# Mutating an antibody Fv against a DPANN ferredoxin

The target was a ferredoxin from the DPANN group.

Target sequence: MTIKIQHDRPNCIGCAACAAVAPEFWSMHEDGKSDLKNAKPAANGGTELEIEEKDFELNKSAAEACPVNVIRVFKNGEKIV

Starting heavy chain (HC) and light chain (LC), each numbered sequentially: VH: QVQLQESGPGLVKPSQTLSLTCTVSGGSDSASKYSYSWIRQPPGKGLEWIGVIFNRRVALYSPSLKSRVSISWDTSKNQFSLKLSSVTPADTAVYYCARAARLNGVKTIDYWGQGTMVTVSS VL: QSALTQPPSVSGTPGQSVTISCAGANNDVGLLNYVSWYQQLPGTAPKLMIYKVSNRPSGIPDRFSGSKSGNTASLTISGLQAEDEADYYCASPGRGNSLVFGTGTKLTVL

A model of the two together, with the target as the first chain:
């Protein structure tokens, strides 16, 4: 079971909804965009993080809160959000 | 075609809690696709977003109203509710419920209720 | 909390084109990439006219168009008709878990 978050950080607008929903995983950076904590660099200037199953629903909600769809959550390679 | 209908008392006394419900009927109701908002408009003034609920239980609120507002969902009635505590005459407005869908990746309000006038007066 | 600034009023005559502007308060042109426009006829709820700058939902006439340049989004109504007389609001996702509406523009058809 592989659960992955991808954050298209370059296109983040800084609404802070993800940090409000899931502060354990998301915080606001000084440049006004959000950061996915402990994430590794990914393609196109984004970041990604593998998470445990227990944290899936929380980060699914964080992704759904994003008004511009820059947070994606995958379960076994299938895009859920 | 989705329909949204606001209901609740039209007159509320200062210091009381304003309580409204929005009944969602018709159309597809996938919790993962849509979110539901309350928006208000004081007489002769502009639109003000109050808050949103999605996944039938995750709510986010306008920072200016956050301390006084709650939004909740009742799955058995397919309704969501607004409670705004400690109201003053400044809370007098038409209150709209609304649905948002992702259109080309962006959350966008695509349907509005007809609105219900709430007057806060002693 | 940012506001989107719109002119309080614009006017035109039938058949003309009018443009309503929506300007961000900050120098963040990225927020205007997601602007939507709503028409509010007198005594009615708002109706979605344009989303994500320039997209029209099904059923919206192509005489309504949207654009963006710099820190300003615009709604253009060509072939102005009497039924276009209404209040118009832009909206954008905002900081702090908010949806930000513009200040509103009253369009008068003379």
């Amino acid at each position: 079971m592989t659960i992955k978050i991808q954050h298209d950080r370059p296109n983040c607008i800084g609404c802070a909804a993800c940090a409000a929903v899931a502060p354990e995983f998301w915080s606001m950076h000084e440049d006004g965009k959000s950061d996915l904590k402990n994430a590794k660099p990914a393609a196109n200037g984004g970041t990604e993080l593998e998470i445990e199953e227990k944290d899936f629903e929380l980060n699914k909600s964080a992704a759904e809160a994003c008004p511009v769809n820059v947070i994606r959550v995958f379960k076994n390679g299938e895009k859920i959000v | 075609q989705v329909q949204l209908q606001e209901s609740g008392p039209g007159l509320v006394k200062p210091s009381q809690t304003l309580s409204l419900t929005c009944t969602v009927s018709g159309g597809s109701d996938s919790a993962s696709k849509y979110s539901y908002s309350w928006i208000r408009q004081p007489p002769g003034k502009g639109l003000e977003w109050i808050g949103v609920i999605f996944n039938r239980r995750v709510a986010l609120y306008s920072p200016s109203l956050k301390s006084r507002v709650s939004i909740s969902w009742d799955t058995s009635k397919n309704q969501f509710s607004l409670k705004l505590s400690s109201v003053t005459p400044a809370d007098t407005a038409v209150y709209y419920c609304a649905r948002a869908a992702r259109l080309n990746g962006v959350k966008t309000i695509d349907y509005w209720g007809q609105g219900t006038m709430v007057t806060v007066s002693s | 909390q940012s506001a989107l600034t719109q002119p309080p009023s614009v006017s035109g005559t039938p058949g003309q084109s009018v443009t309503i502007s929506c300007a961000g308060a900050n120098n963040d042109v990225g927020l205007l990439n997601y602007v939507s426009w709503y028409q509010q006829l007198p005594g009615t709820a708002p109706k979605l006219m344009i989303y994500k700058v320039s997209n029209r939902p099904s059923g919206i006439p192509d005489r309504f168009s949207g654009s963006k340049s710099g820190n300003t989004a615009s709604l253009t109504i060509s072939g102005l008709q009497a039924e276009d007389e209404a209040d118009y609001y832009c909206a954008s996702p905002g900081r702090g878990n908010s949806l930000v509406f513009g200040t509103g523009t009253k369009l008068t058809v003379l």

All structures and outcomes here were predicted rather than measured, and real binding may differ.

1. LC Y34R, in CDR-L1, caused a large predicted loss against the starting design. The tyrosine had rested against target I13 and V68, both hydrophobic loop residues, while the arginine mutant could not be placed reliably. A flexible, charged side chain was probably a poor substitute for an aromatic ring on this nonpolar patch. The starting design remained the running best.

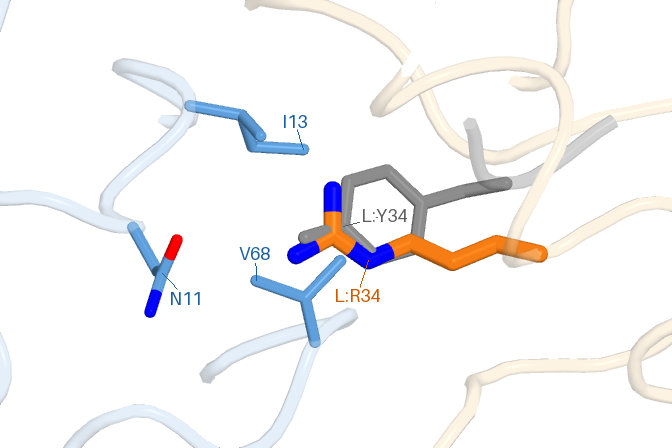
LC Y34R with target N11, I13 and V68, showing the old side chain in gray, the new one in orange and target residues in blue. Only one of the repeated predictions is pictured each time, with dashes for its possible hydrogen bonds; the text goes by what most predictions agree on, which may be fewer bonds.

2. LC S98P, in CDR-L3, improved the modelled interface and became the running best. The serine had made no consistent contact, whereas the proline grazed target C15, A17 and P67, and HC V58 came to rest on target V21. Proline restricts the backbone, so it may have helped more by shaping the loop than through its own faint contacts.

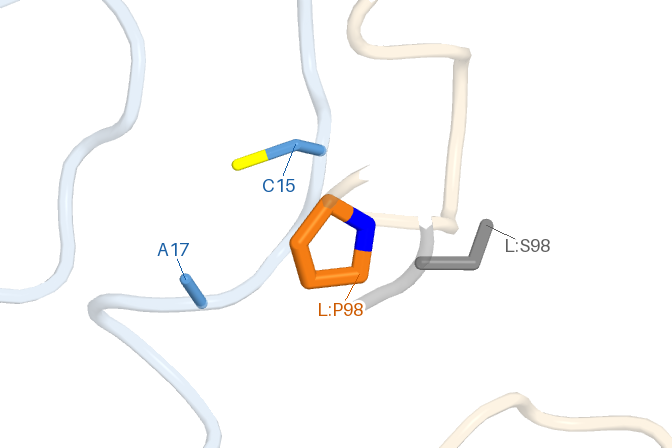
LC S98P with target C15 and A17.

3. LC N97Y, in CDR-L3, left the ranking essentially unchanged and was not kept. Asparagine and tyrosine made the same hydrogen bond from their backbone to that of target C15. Such a bond uses no side-chain atoms, which likely explains why a much larger residue was tolerated.

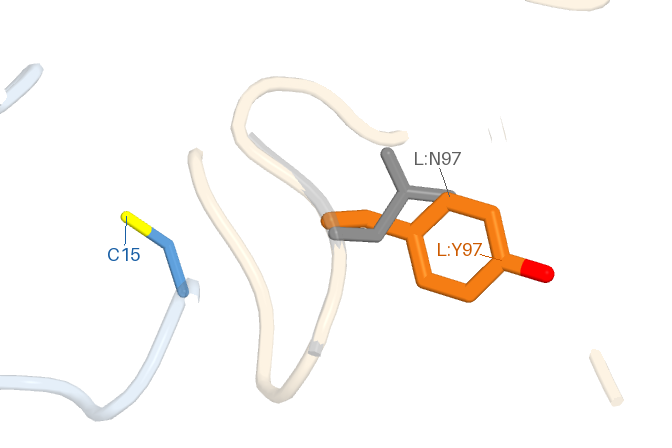
LC N97Y with target C15.

4. LC P93Y, also in CDR-L3, ranked lower than the running best. Like the proline, the tyrosine lay against target I13 and P67, but LC N97 lost its backbone hydrogen bond to target C15, and HC L60 lost contact with target V21. Exchanging a compact, rigid residue for a bulky one may have displaced the loop and altered how the Fv sat.

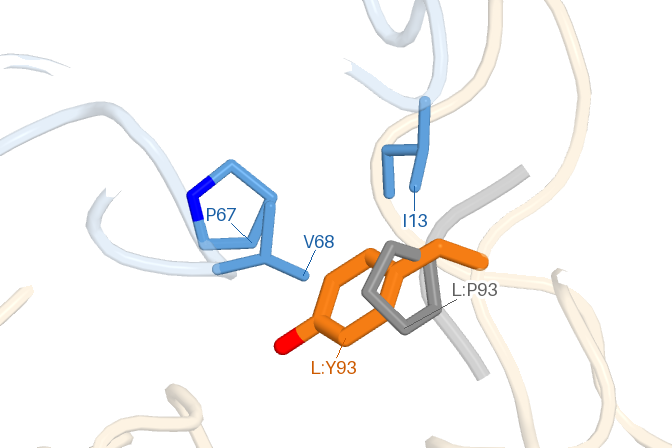
LC P93Y with target I13, P67 and V68.

5. With HC R102I, in CDR-H3, the modelled interface deteriorated sharply. The arginine had hydrogen-bonded to the backbone of target E64 and C66 and leaned on target N69. Isoleucine only brushed N69, and the contact between HC V58 and target V21 disappeared. The end of a helix, as here, typically exposes carbonyl oxygens, which probably favored arginine's reach and hydrogen-bond donors over a short hydrocarbon.

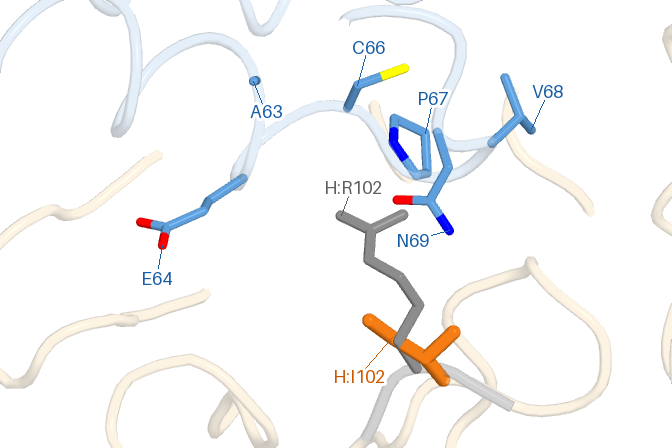
HC R102I with target A63, E64, C66, P67, V68 and N69.

6. LC P93M ranked far lower than the running best. Methionine retained the proline's contacts with target I13 and P67 and added V68. As with tyrosine, however, the bond from LC N97 to target C15 and the contact of HC L60 with target V21 were lost. Extra hydrophobic contact apparently could not replace the geometry that proline supported.

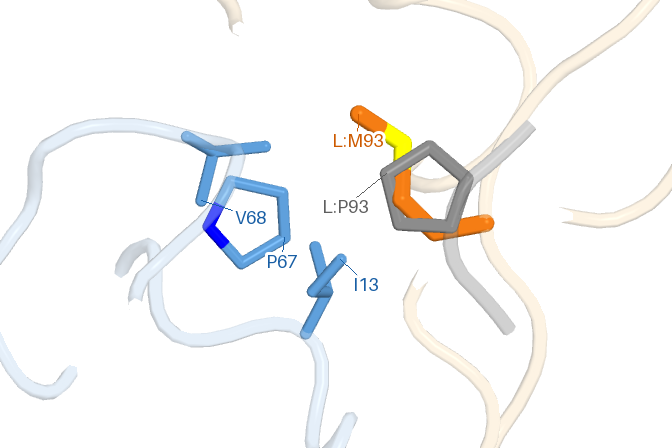
LC P93M with target I13, P67 and V68.

7. LC L31D, in CDR-L1, brought a predicted loss. Aspartate stayed against target I13, as leucine had, probably at the cost of holding a charge beside a nonpolar side chain. Elsewhere, HC F54 moved from target S61 and E64 to A17 and V21, HC N55 lost its hydrogen bond to target E64, and LC R95 met target G32. With so much rearranged, the cause was uncertain.

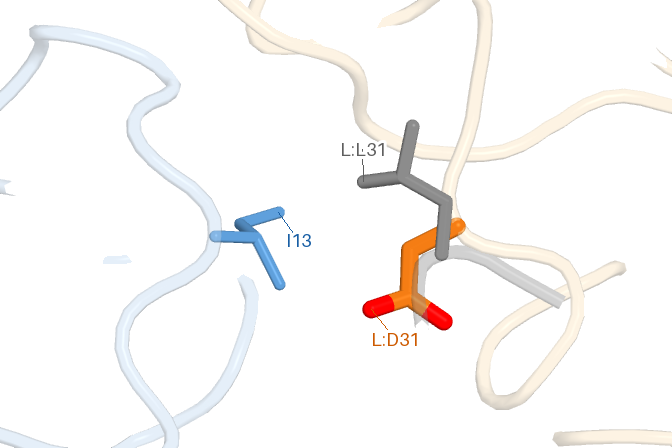
LC L31D with target I13.

8. HC L60M, in CDR-H2, brought a predicted gain and was carried forward alongside LC S98P. Leucine had contacted target A17 and V21, while methionine lay over A16 and A17. Its flexible, unbranched chain may have fitted these small alanines better. HC F54 again moved from target S61 and E64 to A17 and V21, and HC N55 again lost its bond to target E64. Those shifts had also accompanied the loss with LC L31D, so they were not in themselves a sign of improvement.

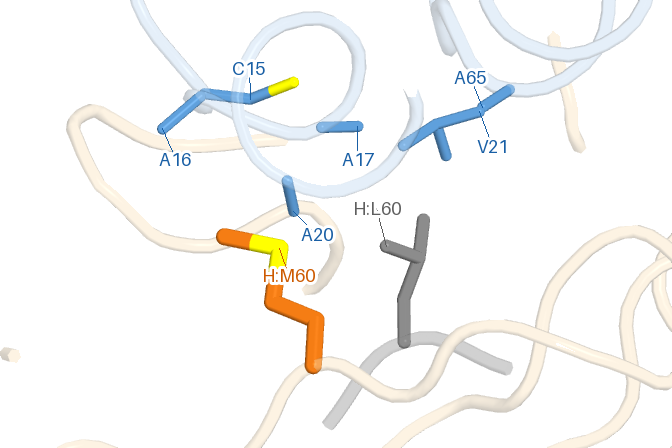
HC L60M with target C15, A16, A17, A20, V21 and A65.

9. LC Y34F ranked level with the running best, so the tyrosine stayed. Both rings sat against target V68, suggesting that the hydroxyl contributed little. Together with the arginine result, this pointed to the nonpolar ring as the useful part.

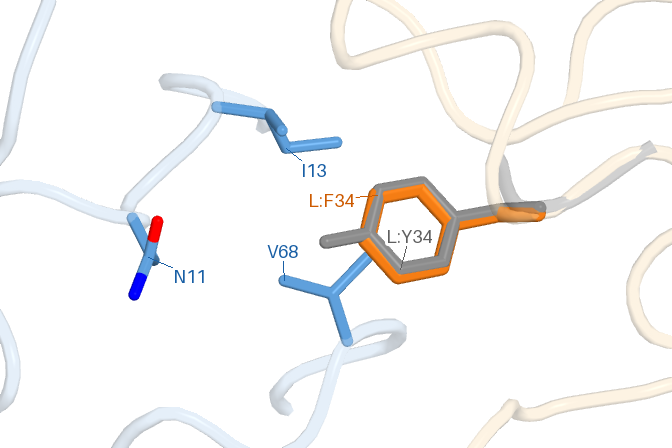
LC Y34F with target N11, I13 and V68.

10. HC V106I + LC P93L made the modelled interface deteriorate. In CDR-H3, the valine had only skimmed target P67, whereas isoleucine settled against target V68. Leucine at LC 93 kept target I13 and P67 but gave up V68, and HC R102 lost its hydrogen bond to the backbone of target A63. The earlier replacements of LC P93 made that mutation the likelier cause, although this pair could not separate the effects.

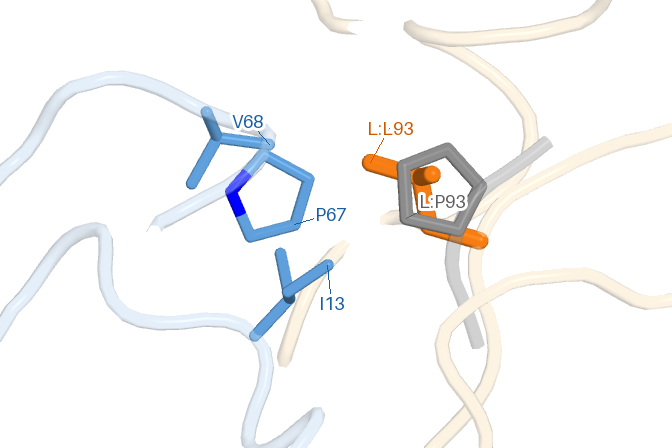
LC P93L with target I13, P67 and V68.

11. A predicted loss followed HC K107M, in CDR-H3. Methionine preserved both the contact with target P67 and the hydrogen bond between their backbones. It could not reproduce the lysine's bond to the backbone of target E64, and HC R102 also lost its bond to target A63. A chain of similar length was seemingly not enough without the amino group that donated to the helix end.

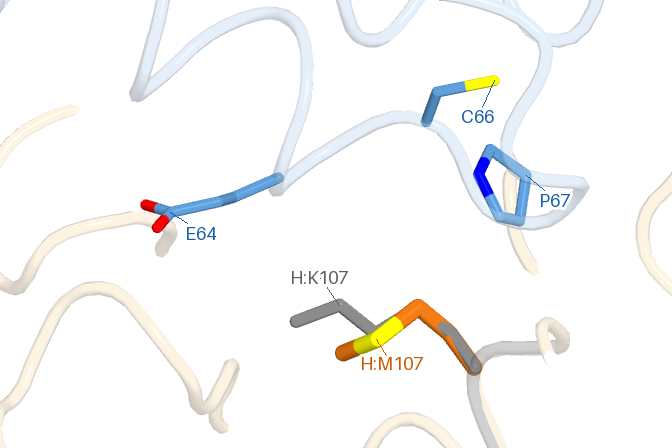
HC K107M with target E64, C66 and P67.

12. HC G105T, in CDR-H3, produced a large predicted loss. Glycine had lightly touched target P67, V68 and N69. Threonine pressed against N69 and made a backbone hydrogen bond to it, while HC K107 gained contact with target A65. These added contacts did not explain the result. Possibly the loop needed a conformation or close approach that glycine allows and a branched residue resists.

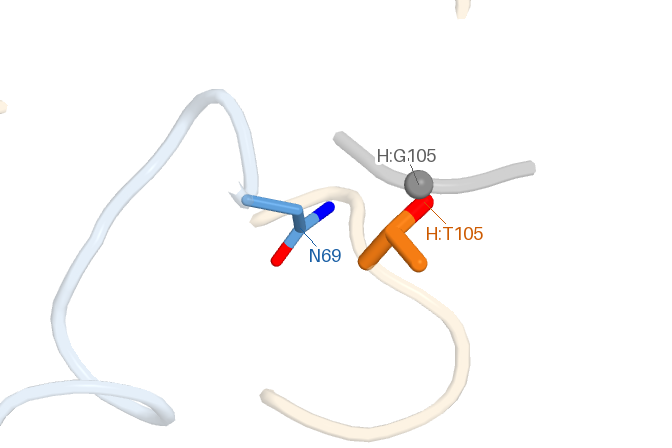
HC G105T with target N69.

13. LC G94A + LC N97Y, both in CDR-L3, ranked higher, and both mutations joined the running best. Before and after, LC 94 made only glancing contact with target I13, G14 and C15, as did LC 97 with C15. LC L31 lost its contact with target I13, so the contacts offered no clear reason for the gain. Alanine may have stiffened the loop, but it was never tested alone, and LC N97Y had been neutral only in an earlier background.

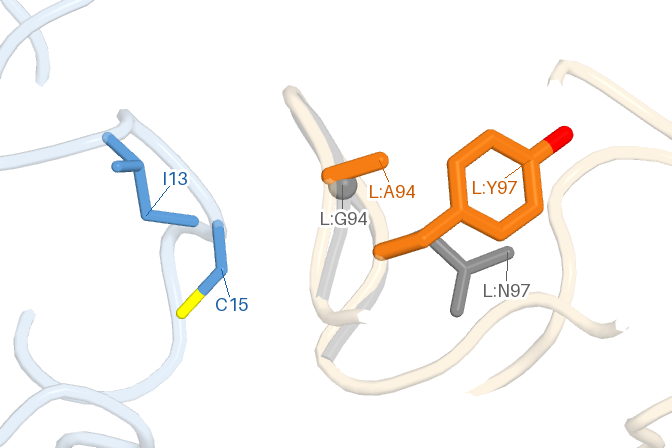
LC G94A + LC N97Y with target I13 and C15.

14. LC P98V ranked lower and was discarded. Valine kept the proline's faint contacts with target C15 and P67 and also grazed A17. Across the interface, HC N55 lost its packing against target S61, and HC V58 parted from target A20. Proline had now outranked both serine and valine, consistent with a role in holding the shape of CDR-L3.

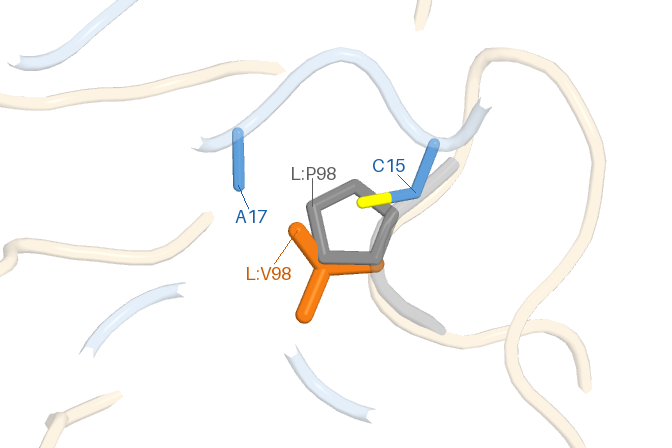
LC P98V with target C15 and A17.

15. HC V106I + LC Y97T made no appreciable difference and was not adopted. Isoleucine again sat against target V68, where valine had only skimmed P67. Threonine formed a backbone-to-backbone hydrogen bond with target C15, which the tyrosine had merely brushed. Both positions appeared tolerant, although opposing effects could have cancelled.

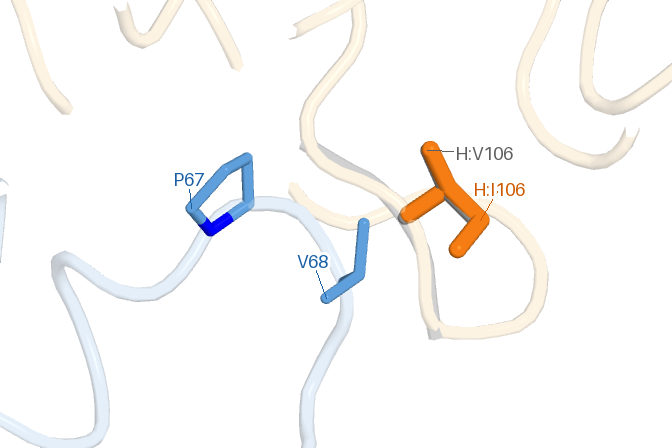
HC V106I with target P67 and V68.

The best design overall was mutant 13, carrying HC L60M + LC G94A + LC N97Y + LC S98P. It ranked far higher than the starting design, and its interface was predicted with confidence.

Final sequence: VH: QVQLQESGPGLVKPSQTLSLTCTVSGGSDSASKYSYSWIRQPPGKGLEWIGVIFNRRVAMYSPSLKSRVSISWDTSKNQFSLKLSSVTPADTAVYYCARAARLNGVKTIDYWGQGTMVTVSS VL: QSALTQPPSVSGTPGQSVTISCAGANNDVGLLNYVSWYQQLPGTAPKLMIYKVSNRPSGIPDRFSGSKSGNTASLTISGLQAEDEADYYCASPARGYPLVFGTGTKLTVL

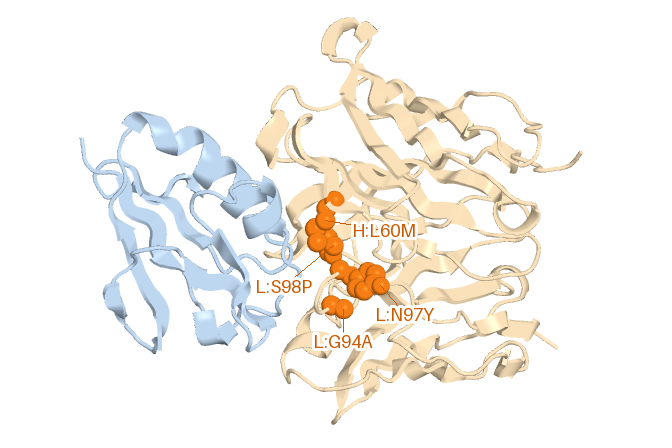
The whole final complex, with the target in pale blue, the binder in pale orange and side chains that differ from the start as orange spheres.

The predictions favored long hydrogen-bond donors at HC R102 and HC K107, directed at the target backbone around A63, E64 and C66. They also favored nonpolar cover for two target patches. The loop patch of I13, P67 and V68 suited an aromatic ring at LC 34 and proline at LC 93. The patch of A16, A17, A20 and V21 suited methionine at HC 60, alongside HC F54 and HC V58. Those two neighbors were never mutated, nor were HC N55, HC R57 and LC G96, which in the final model hydrogen-bonded to target S61, V21 and G14, respectively.

Residues with little direct contact mattered too, plausibly through loop shape: the models preferred glycine at HC 105, proline at LC 98 and the pairing of LC A94 with LC Y97. They disfavored the charged residues tried at LC 31 and LC 34, hydrophobic replacements for the CDR-H3 donors, and larger side chains at LC 93 or HC 105, even when these added contacts.